# Tuning a nanobody against a Spirochaetota 8-oxo-dGTP diphosphatase

The nanobody covered a patch of this 8-oxo-dGTP diphosphatase made up of a loop running into a short strand, a second strand rich in tyrosine, and a stretch bearing leucine and proline near the C-terminus. All structures and binding outcomes here were computational predictions, not measurements.

Target sequence: MIKVAAAVIENRNGRILIARRKADISLGGYWEFPGGKIEDGETPAECAVRELREEMNVRIDTGDIIAETVYDYGDKVVNLIAVRAILLDGNLHLRYHDEIRWVSIHEMDDFLFAPADEAIIEKIRQDSRNTESTNS

Starting nanobody: EVQLVESGGGVVQPGGSLRLSCAASGSIFSLNDIAWYRQAPGKQRELVALISSKRKTASADSVKGRFTISRVNAKDTVYLQMNSLRPEDTALYYCYMLSVRNRRIKQYWGQGTLVTVSS

The predicted pose of the binder on its target:
């Protein structure tokens, strides 16, 4: 089982960073939350910080783990762990993605996400509905 | 064993139209995401258009307004209607299918059909 951290990064406007995978890699052209493989001895949060610096040249501050899912790709089983984050600074530099967007949770319906990332979005929306229901 | 078969490629003049077809043996397209990718000589593969199992579509900015992806579930066939073709649309076009069941992911590629746009 391969553990992967994904960063759900908010900017100052409350919009979330999504990135499109380059077309020549697995699931190319699908959108995802950026991140990468968790290394030995690394927490999901530490992984998210490292990967965003390496992949996109940005600094993030991390919060809670907000979702976790497991998918079987045949040759590997991936445990995707989503970590909440806030963008601190940096100039975006894309290595494994060909486009990025800053979107609201509602706008995500306009994008086709990788299966594991879609499951993360569903959990985020479910948690928001439950919080909204509890508060009303 | 799932196999994707593309058809409809050919040679066409700039401004012309072609319709590509993708059919599968052994699978039902209505349950899966279907996409067209293309690769021109010396270039990286790119997504052209995608239609999800729930008929949501996406397409590359370079083809918006010119290419339309659709599916006909009764025929288990996905089409790519290509209008107003340009020389830069010349490429090998691949059908792709993504299947997700019980958190198991399978990806399938066709062999490709050649589209050439030239005078």
């Amino acid at each position: 089982m391969i553990k992967v951290a994904a960063a759900v990064i908010e900017n100052r406007n409350g919009r979330i960073l999504i990135a499109r995978r380059k077309a020549d890699i697995s699931l190319g052209g699908y959108w995802e939350f950026p991140g990468g493989k968790i290394e030995d001895g690394e927490t999901p949060a530490e992984c998210a910080v490292r990967e965003l610096r390496e992949e996109m040249n940005v600094r993030i501050d991390t919060g809670d783990i907000i979702a976790e899912t497991v998918y079987d790709y045949g040759d590997k089983v991936v445990n995707l762990i989503a970590v909440r984050a806030i963008l601190l600074d940096g100039n975006l530099h894309l290595r494994y993605h060909d486009e990025i967007r800053w979107v609201s949770i509602h706008e995500m319906d306009d994008f086709l996400f990788a299966p594991a990332d879609e499951a993360i979005i569903e959990k985020i929306r479910q948690d928001s509905r439950n919080t909204e229901s509890t508060n009303s | 064993e799932v196999q994707l078969v593309e058809s409809g490629g050919g040679v066409v003049q700039p401004g012309g139209s072609l319709r590509l077809s993708c059919a599968a043996s052994g699978s039902i397209f209505s349950l899966n995401d279907i996409a067209w990718y293309r690769q021109a000589p010396g270039k990286q593969r790119e997504l052209v258009a995608l239609i999800s199992s729930k008929r949501k579509t996406a397409s590359a900015d370079s083809v918006k307004g010119r290419f339309t992806i659709s599916r006909v579930n009764a025929k288990d066939t996905v089409y790519l209607q290509m209008n107003s073709l340009r020389p830069e649309d010349t490429a090998l076009y691949y059908c792709y299918m993504l299947s997700v069941r019980n958190r198991r992911i399978k990806q399938y590629w066709g062999q490709g059909t050649l589209v050439t746009v030239s005078s």

Numbering runs sequentially along each chain, without an antibody scheme. Each candidate was made from the working design, meaning the best one up to that point.

## 1. Glutamate in place of Gln107

Glutamate in place of Gln107, in CDR3, was predicted to make the nanobody bind better. The glutamine had only grazed the target's Ser26 and Leu27. Glutamate rested against Ser26 and hydrogen-bonded to both that residue and the Leu27 backbone. A carboxylate is a strong acceptor, which probably suited the donors on this loop. This became the working design.

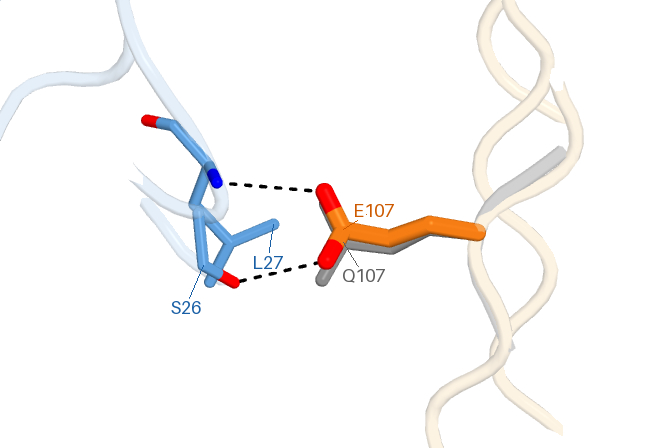
Glutamate (orange, new) in place of Gln107 (gray, old), beside the target's Ser26 and Leu27 (blue). These views use one predicted model apiece and draw its polar contacts as dashes; the description keeps to bonds found in a majority of the models.

## 2. Aspartate in place of Glu107

The candidate bearing aspartate in place of Glu107 was expected to engage the target far less tightly than the working design. The bonds to the target's Ser26 and Leu27 vanished, and nothing steady replaced them. Aspartate has the same charge but is one carbon shorter, so the likely problem was reach.

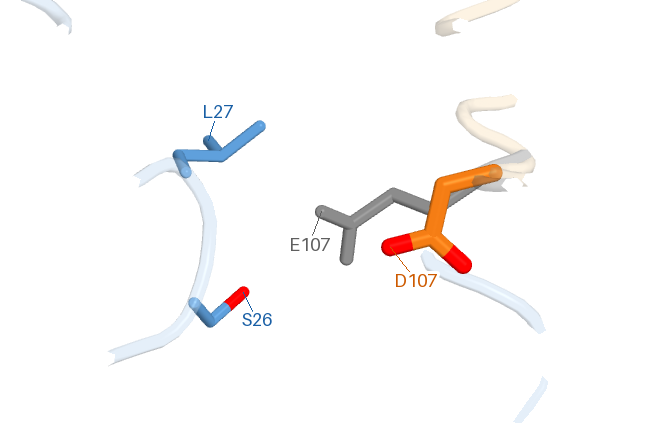
Aspartate in place of Glu107, with target Ser26 and Leu27.

## 3. Leucine in place of Lys56

The model suggested that leucine in place of Lys56, in CDR2, lowered affinity. Lysine had hydrogen-bonded to the backbone of the target's Asp109 and leaned on Leu112. Leucine lay against Asp110, Phe111 and Leu112, but its side chain cannot donate a hydrogen bond. The binder's Glu107 also lost its hold, so the cost may not have been purely local.

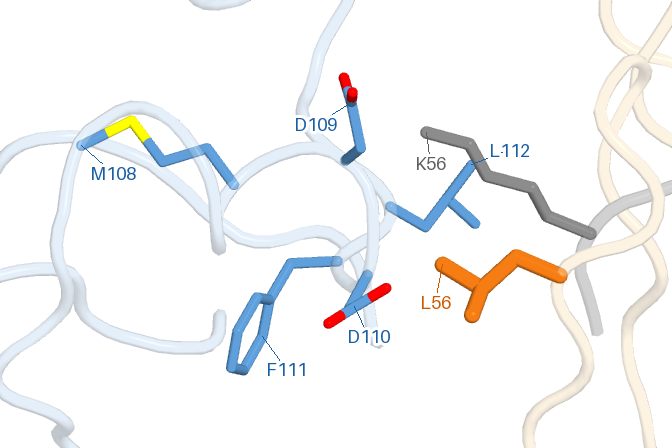
Leucine in place of Lys56, with target residues Met108 through Leu112.

## 4. Substitutions at 32, 34 and 106

Valine in place of Asn32, leucine in place of Ile34 and serine in place of Lys106 together improved predicted binding. None of these positions, in CDR1 and CDR3, touched the target steadily before or after. Elsewhere, the binder's framework Arg45 settled against the target's Asp24. The contacts did not explain the gain well, and no single substitution could be credited. All three joined Glu107 in the working design.

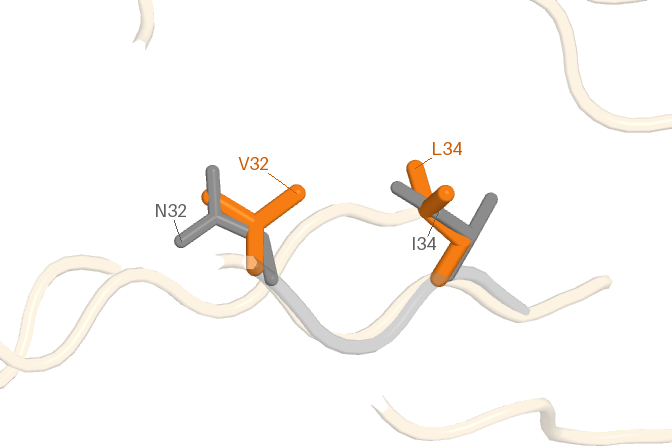
Valine in place of Asn32 and leucine in place of Ile34, with no target residue near enough to draw.

## 5. Aspartate in place of Ala58

With aspartate in place of Ala58, in CDR2, the nanobody was predicted to hold the target about as tightly as before. Alanine had sat against the target's Leu112, whereas aspartate only brushed Arg20, Trp31 and Leu112. The binder's Arg45 also came off Asp24. Neither contact seemed decisive here, and the working design kept alanine.

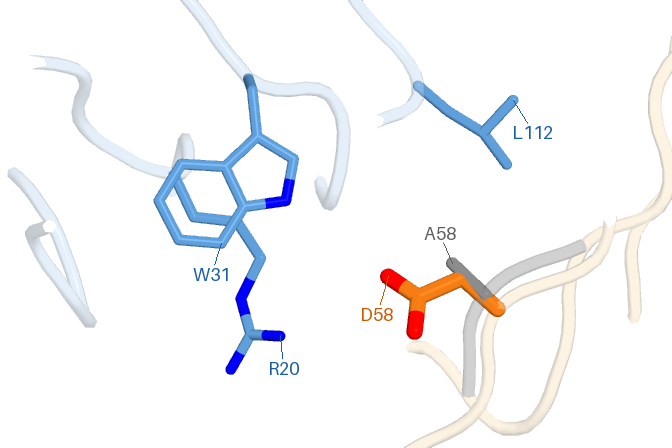
Aspartate in place of Ala58, with target Arg20, Trp31 and Leu112.

## 6. Glycine in place of Ile105

Glycine in place of Ile105, in CDR3, left modelled affinity far lower. Isoleucine had nestled against the target's Tyr71, Tyr73 and Pro115 while pairing backbone to backbone with Asp72. Glycine kept none of this and merely skimmed Asp75.

The binder's Ser106 gained hydrogen bonds to Asp75 and its Asp33 leaned on Tyr30, but Tyr37, Arg45 and Arg103 lost packing. Removing the hydrophobic side chain and loosening the backbone probably let CDR3 slip.

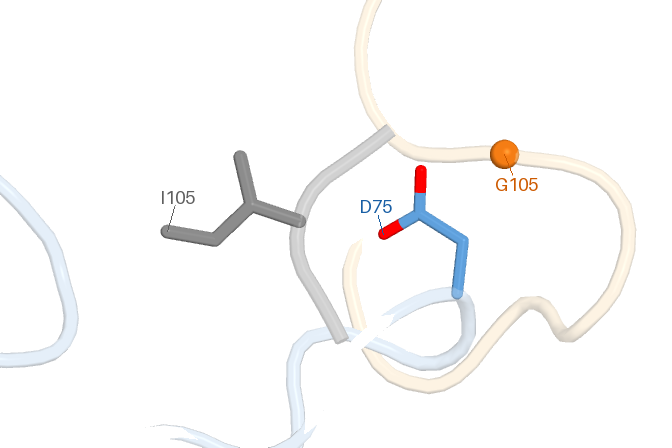
Glycine in place of Ile105, with target Asp75 and the old binder overlaid on the new pose.

## 7. Histidine in place of Glu107

Histidine in place of Glu107 made predicted binding much worse. The ring lay against the target's Leu27 but reproduced none of glutamate's hydrogen bonds. The binder's Lys56 gained packing on Asp109, while framework Tyr37, Gln44 and Arg45 lost contacts with Gly28 and Asp24. Glutamate may have helped seat that whole target loop against the framework.

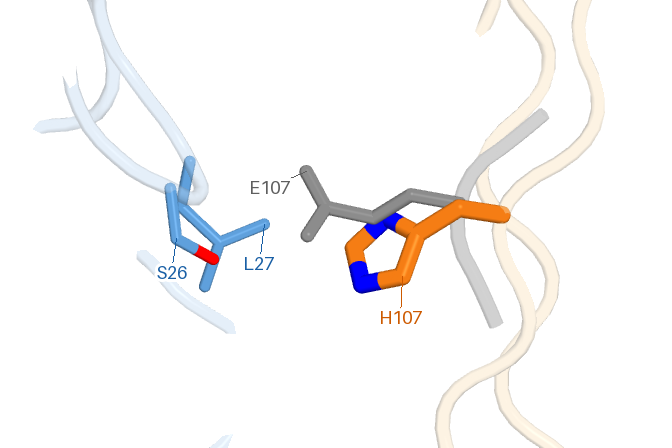
Histidine in place of Glu107, with target Ser26 and Leu27.

## 8. Substitutions at 33, 96 and 98

The candidate bearing valine in place of Asp33, valine in place of Tyr96 and phenylalanine in place of Leu98 was predicted to bind far less tightly. It had no reliable docked arrangement, so new contacts could not be read. Previously, Asp33 had hydrogen-bonded to the target's Tyr30, Tyr96 had grazed Leu27 and Tyr30, and Leu98 had fitted against Leu27, Tyr30 and Pro115. A lost bond or crowding could have been responsible.

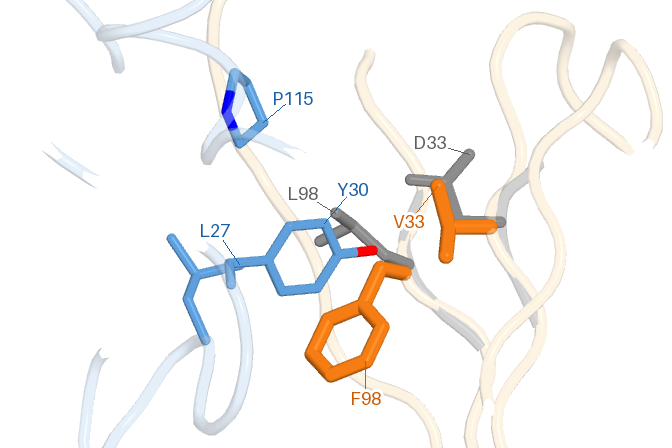
Phenylalanine in place of Leu98 and valine in place of Asp33, overlaid on the earlier pose with target Leu27, Tyr30 and Pro115.

## 9. Substitutions at 33, 98 and 100

The model suggested that tryptophan in place of both Asp33 and Leu98, with isoleucine in place of Val100, sharply reduced affinity. No convincing complex emerged. Val100 had rested on the target's Tyr71 and Pro115, adjoining the patch covered by Leu98. All three side chains grew, so overfilling was plausible, although their effects could not be separated.

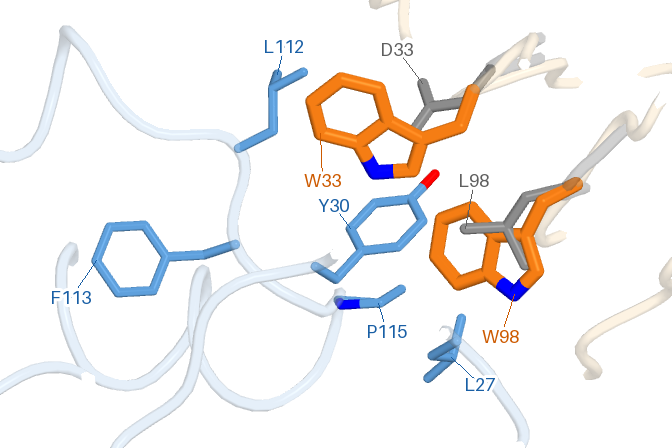
Tryptophan in place of Leu98 and Asp33, overlaid on the earlier pose with target Leu27, Tyr30, Leu112, Phe113 and Pro115.

## 10. Methionine in place of Ile105

Methionine in place of Ile105 weakened predicted binding. It kept the contacts with the target's Tyr71, Tyr73 and Pro115 and the backbone pairing with Asp72, although the binder's Gln44 lost its bond to Asp24. The local contacts did not account for the drop. Perhaps the stiffer, branched isoleucine held the strand shape better.

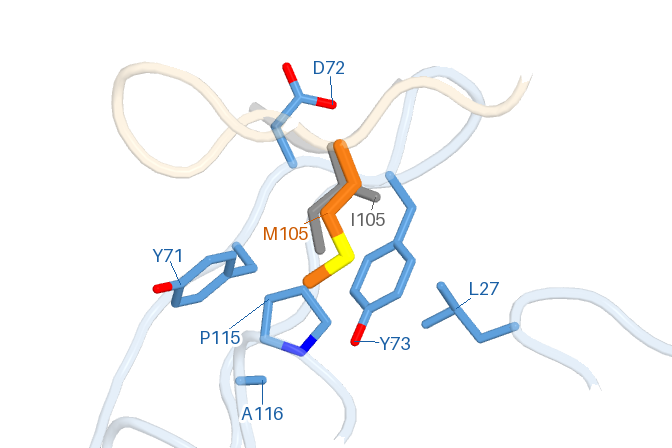
Methionine in place of Ile105, with target Leu27, Tyr71, Asp72, Tyr73, Pro115 and Ala116.

## 11. Leucine in place of Glu107

The nanobody carrying leucine in place of Glu107 was expected to grip the target far more weakly. Leucine, whose side chain cannot hydrogen-bond, made only glancing contact with the target's Ser26 and Leu27. The binder's Tyr37 and Arg45 lost packing, and Lys56 lost a bond to the Phe111 backbone. This site apparently called for a well-placed acceptor rather than hydrophobic bulk.

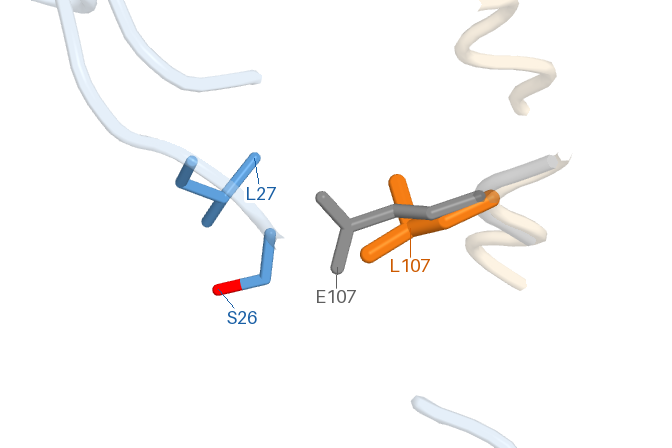
Leucine in place of Glu107, with target Ser26 and Leu27.

## 12. Substitutions at 100, 105 and 107

Tryptophan in place of Val100, leucine in place of Ile105 and histidine in place of Glu107 left computed affinity far lower. The model could not place this binder with confidence. The original residues had covered the target's Tyr71, Tyr73 and Pro115 and bonded to Ser26 and Leu27. Since histidine had been very costly alone, little could be concluded about the other two.

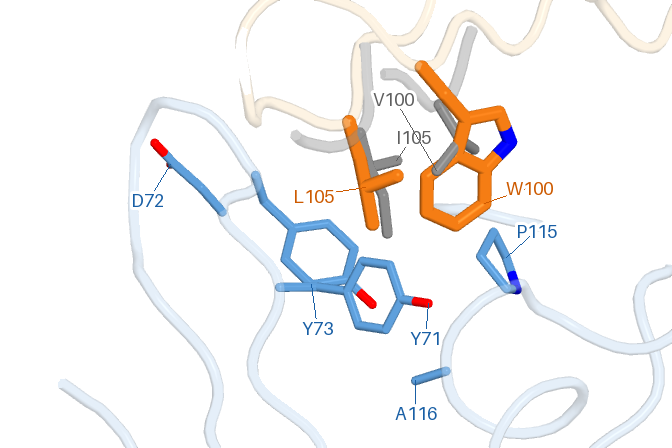
Leucine in place of Ile105 and tryptophan in place of Val100, overlaid on the earlier pose with target Tyr71, Asp72, Tyr73, Pro115 and Ala116.

## 13. Glycine in place of Leu98

Glycine in place of Leu98 was predicted to make binding far worse. No dependable pose remained. Leucine had bridged the target's Leu27, Tyr30 and Pro115, so removing its side chain probably left a hole in the hydrophobic centre of the interface. This time the loss could be assigned to position 98 alone.

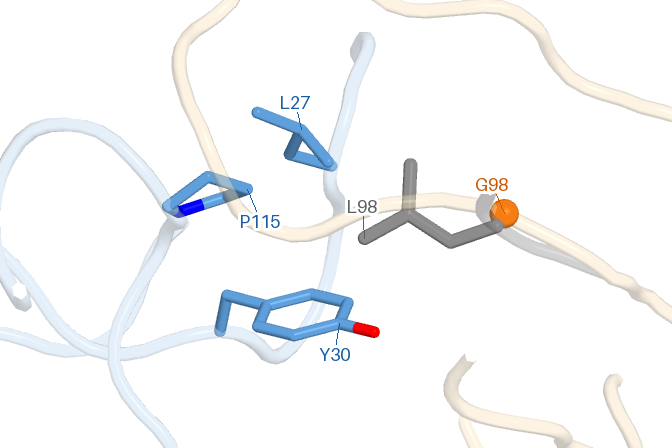
Glycine in place of Leu98, overlaid on the earlier pose with target Leu27, Tyr30 and Pro115.

## 14. Substitutions at 32, 105 and 107

The candidate bearing asparagine in place of Val32, valine in place of Ile105 and histidine in place of Glu107 engaged the target less tightly in the prediction. Position 32 still made no steady contact. Valine kept the target's Asp72, Tyr73 and Pro115 but lost Tyr71, while histidine bonded to the Tyr73 backbone instead of Ser26 and Leu27.

The binder's Leu47 gained contacts with Ala23 and Gly28, and Ser52 with Leu112, as Tyr37, Gln44 and Arg45 lost some of theirs. This apparent shift may explain why the drop was milder than with histidine alone.

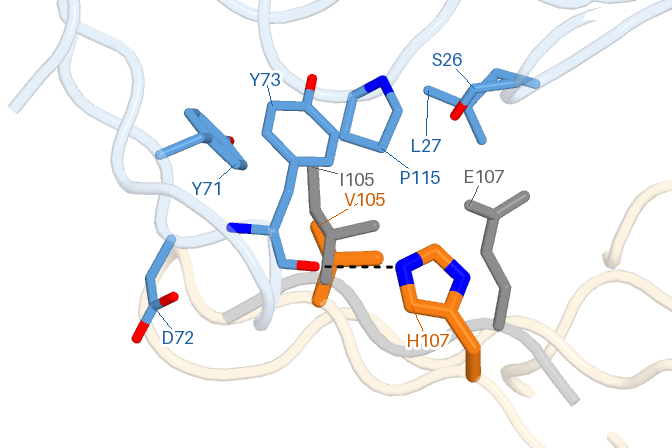
Valine in place of Ile105 and histidine in place of Glu107, with target Ser26, Leu27, Tyr71, Asp72, Tyr73 and Pro115.

## 15. Substitutions at 33, 104 and 105

The model suggested that glycine in place of Asp33, aspartate in place of Arg104 and serine in place of Ile105 greatly lowered affinity. No trustworthy binding mode was found. The substitutions removed the side chain bonded to the target's Tyr30, put a like charge where Arg104 had formed a salt bridge with Asp72, and made position 105 small and polar. Any of these could have contributed.

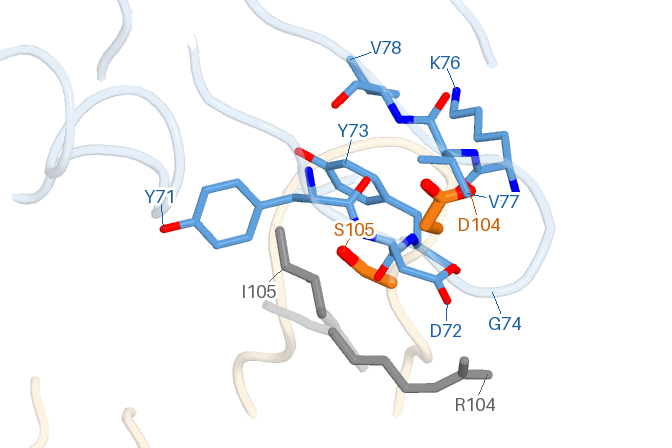
Serine in place of Ile105 and aspartate in place of Arg104, overlaid on the earlier pose with target Tyr71 through Gly74 and Lys76 through Val78.

## The resulting design and what the target wants

The best design was candidate 4, carrying Val32, Leu34, Ser106 and Glu107. It was predicted to bind far better than the starting nanobody, with moderate confidence in the interface.

Final nanobody: EVQLVESGGGVVQPGGSLRLSCAASGSIFSLVDLAWYRQAPGKQRELVALISSKRKTASADSVKGRFTISRVNAKDTVYLQMNSLRPEDTALYYCYMLSVRNRRISEYWGQGTLVTVSS

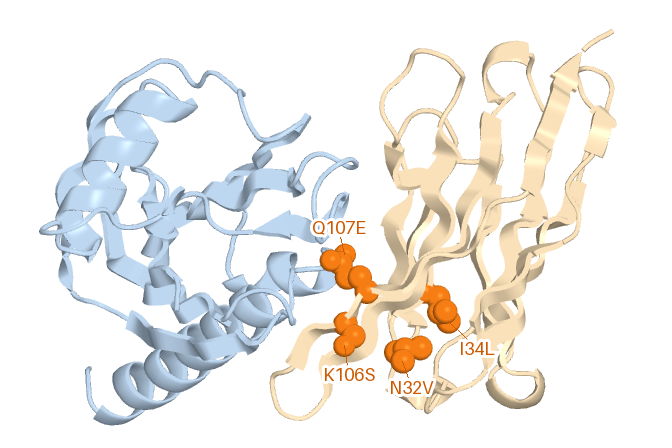
The final complex, with the target pale blue, the binder pale orange and side chains differing from the start as orange spheres.

The predictions favored medium-sized hydrophobic side chains at the centre: binder Leu98 against the target's Leu27, Tyr30 and Pro115, and Ile105 against Tyr71, Tyr73 and Pro115, with its backbone paired to Asp72. Around them, they favored glutamate at 107, long enough to accept hydrogen bonds from Ser26 and Leu27, and lysine at 56 as a donor to the Asp109 and Phe111 backbone.

Binder Asp33 on Tyr30, Val100 on Tyr71 and Pro115, and Arg104 on Asp72 also looked worth keeping, though none was varied alone. The predictions argued against glycine at 98 or 105, methionine at 105, leucine at 56, and aspartate, histidine or leucine at 107, as well as against crowding the centre with combinations that included large aromatic rings.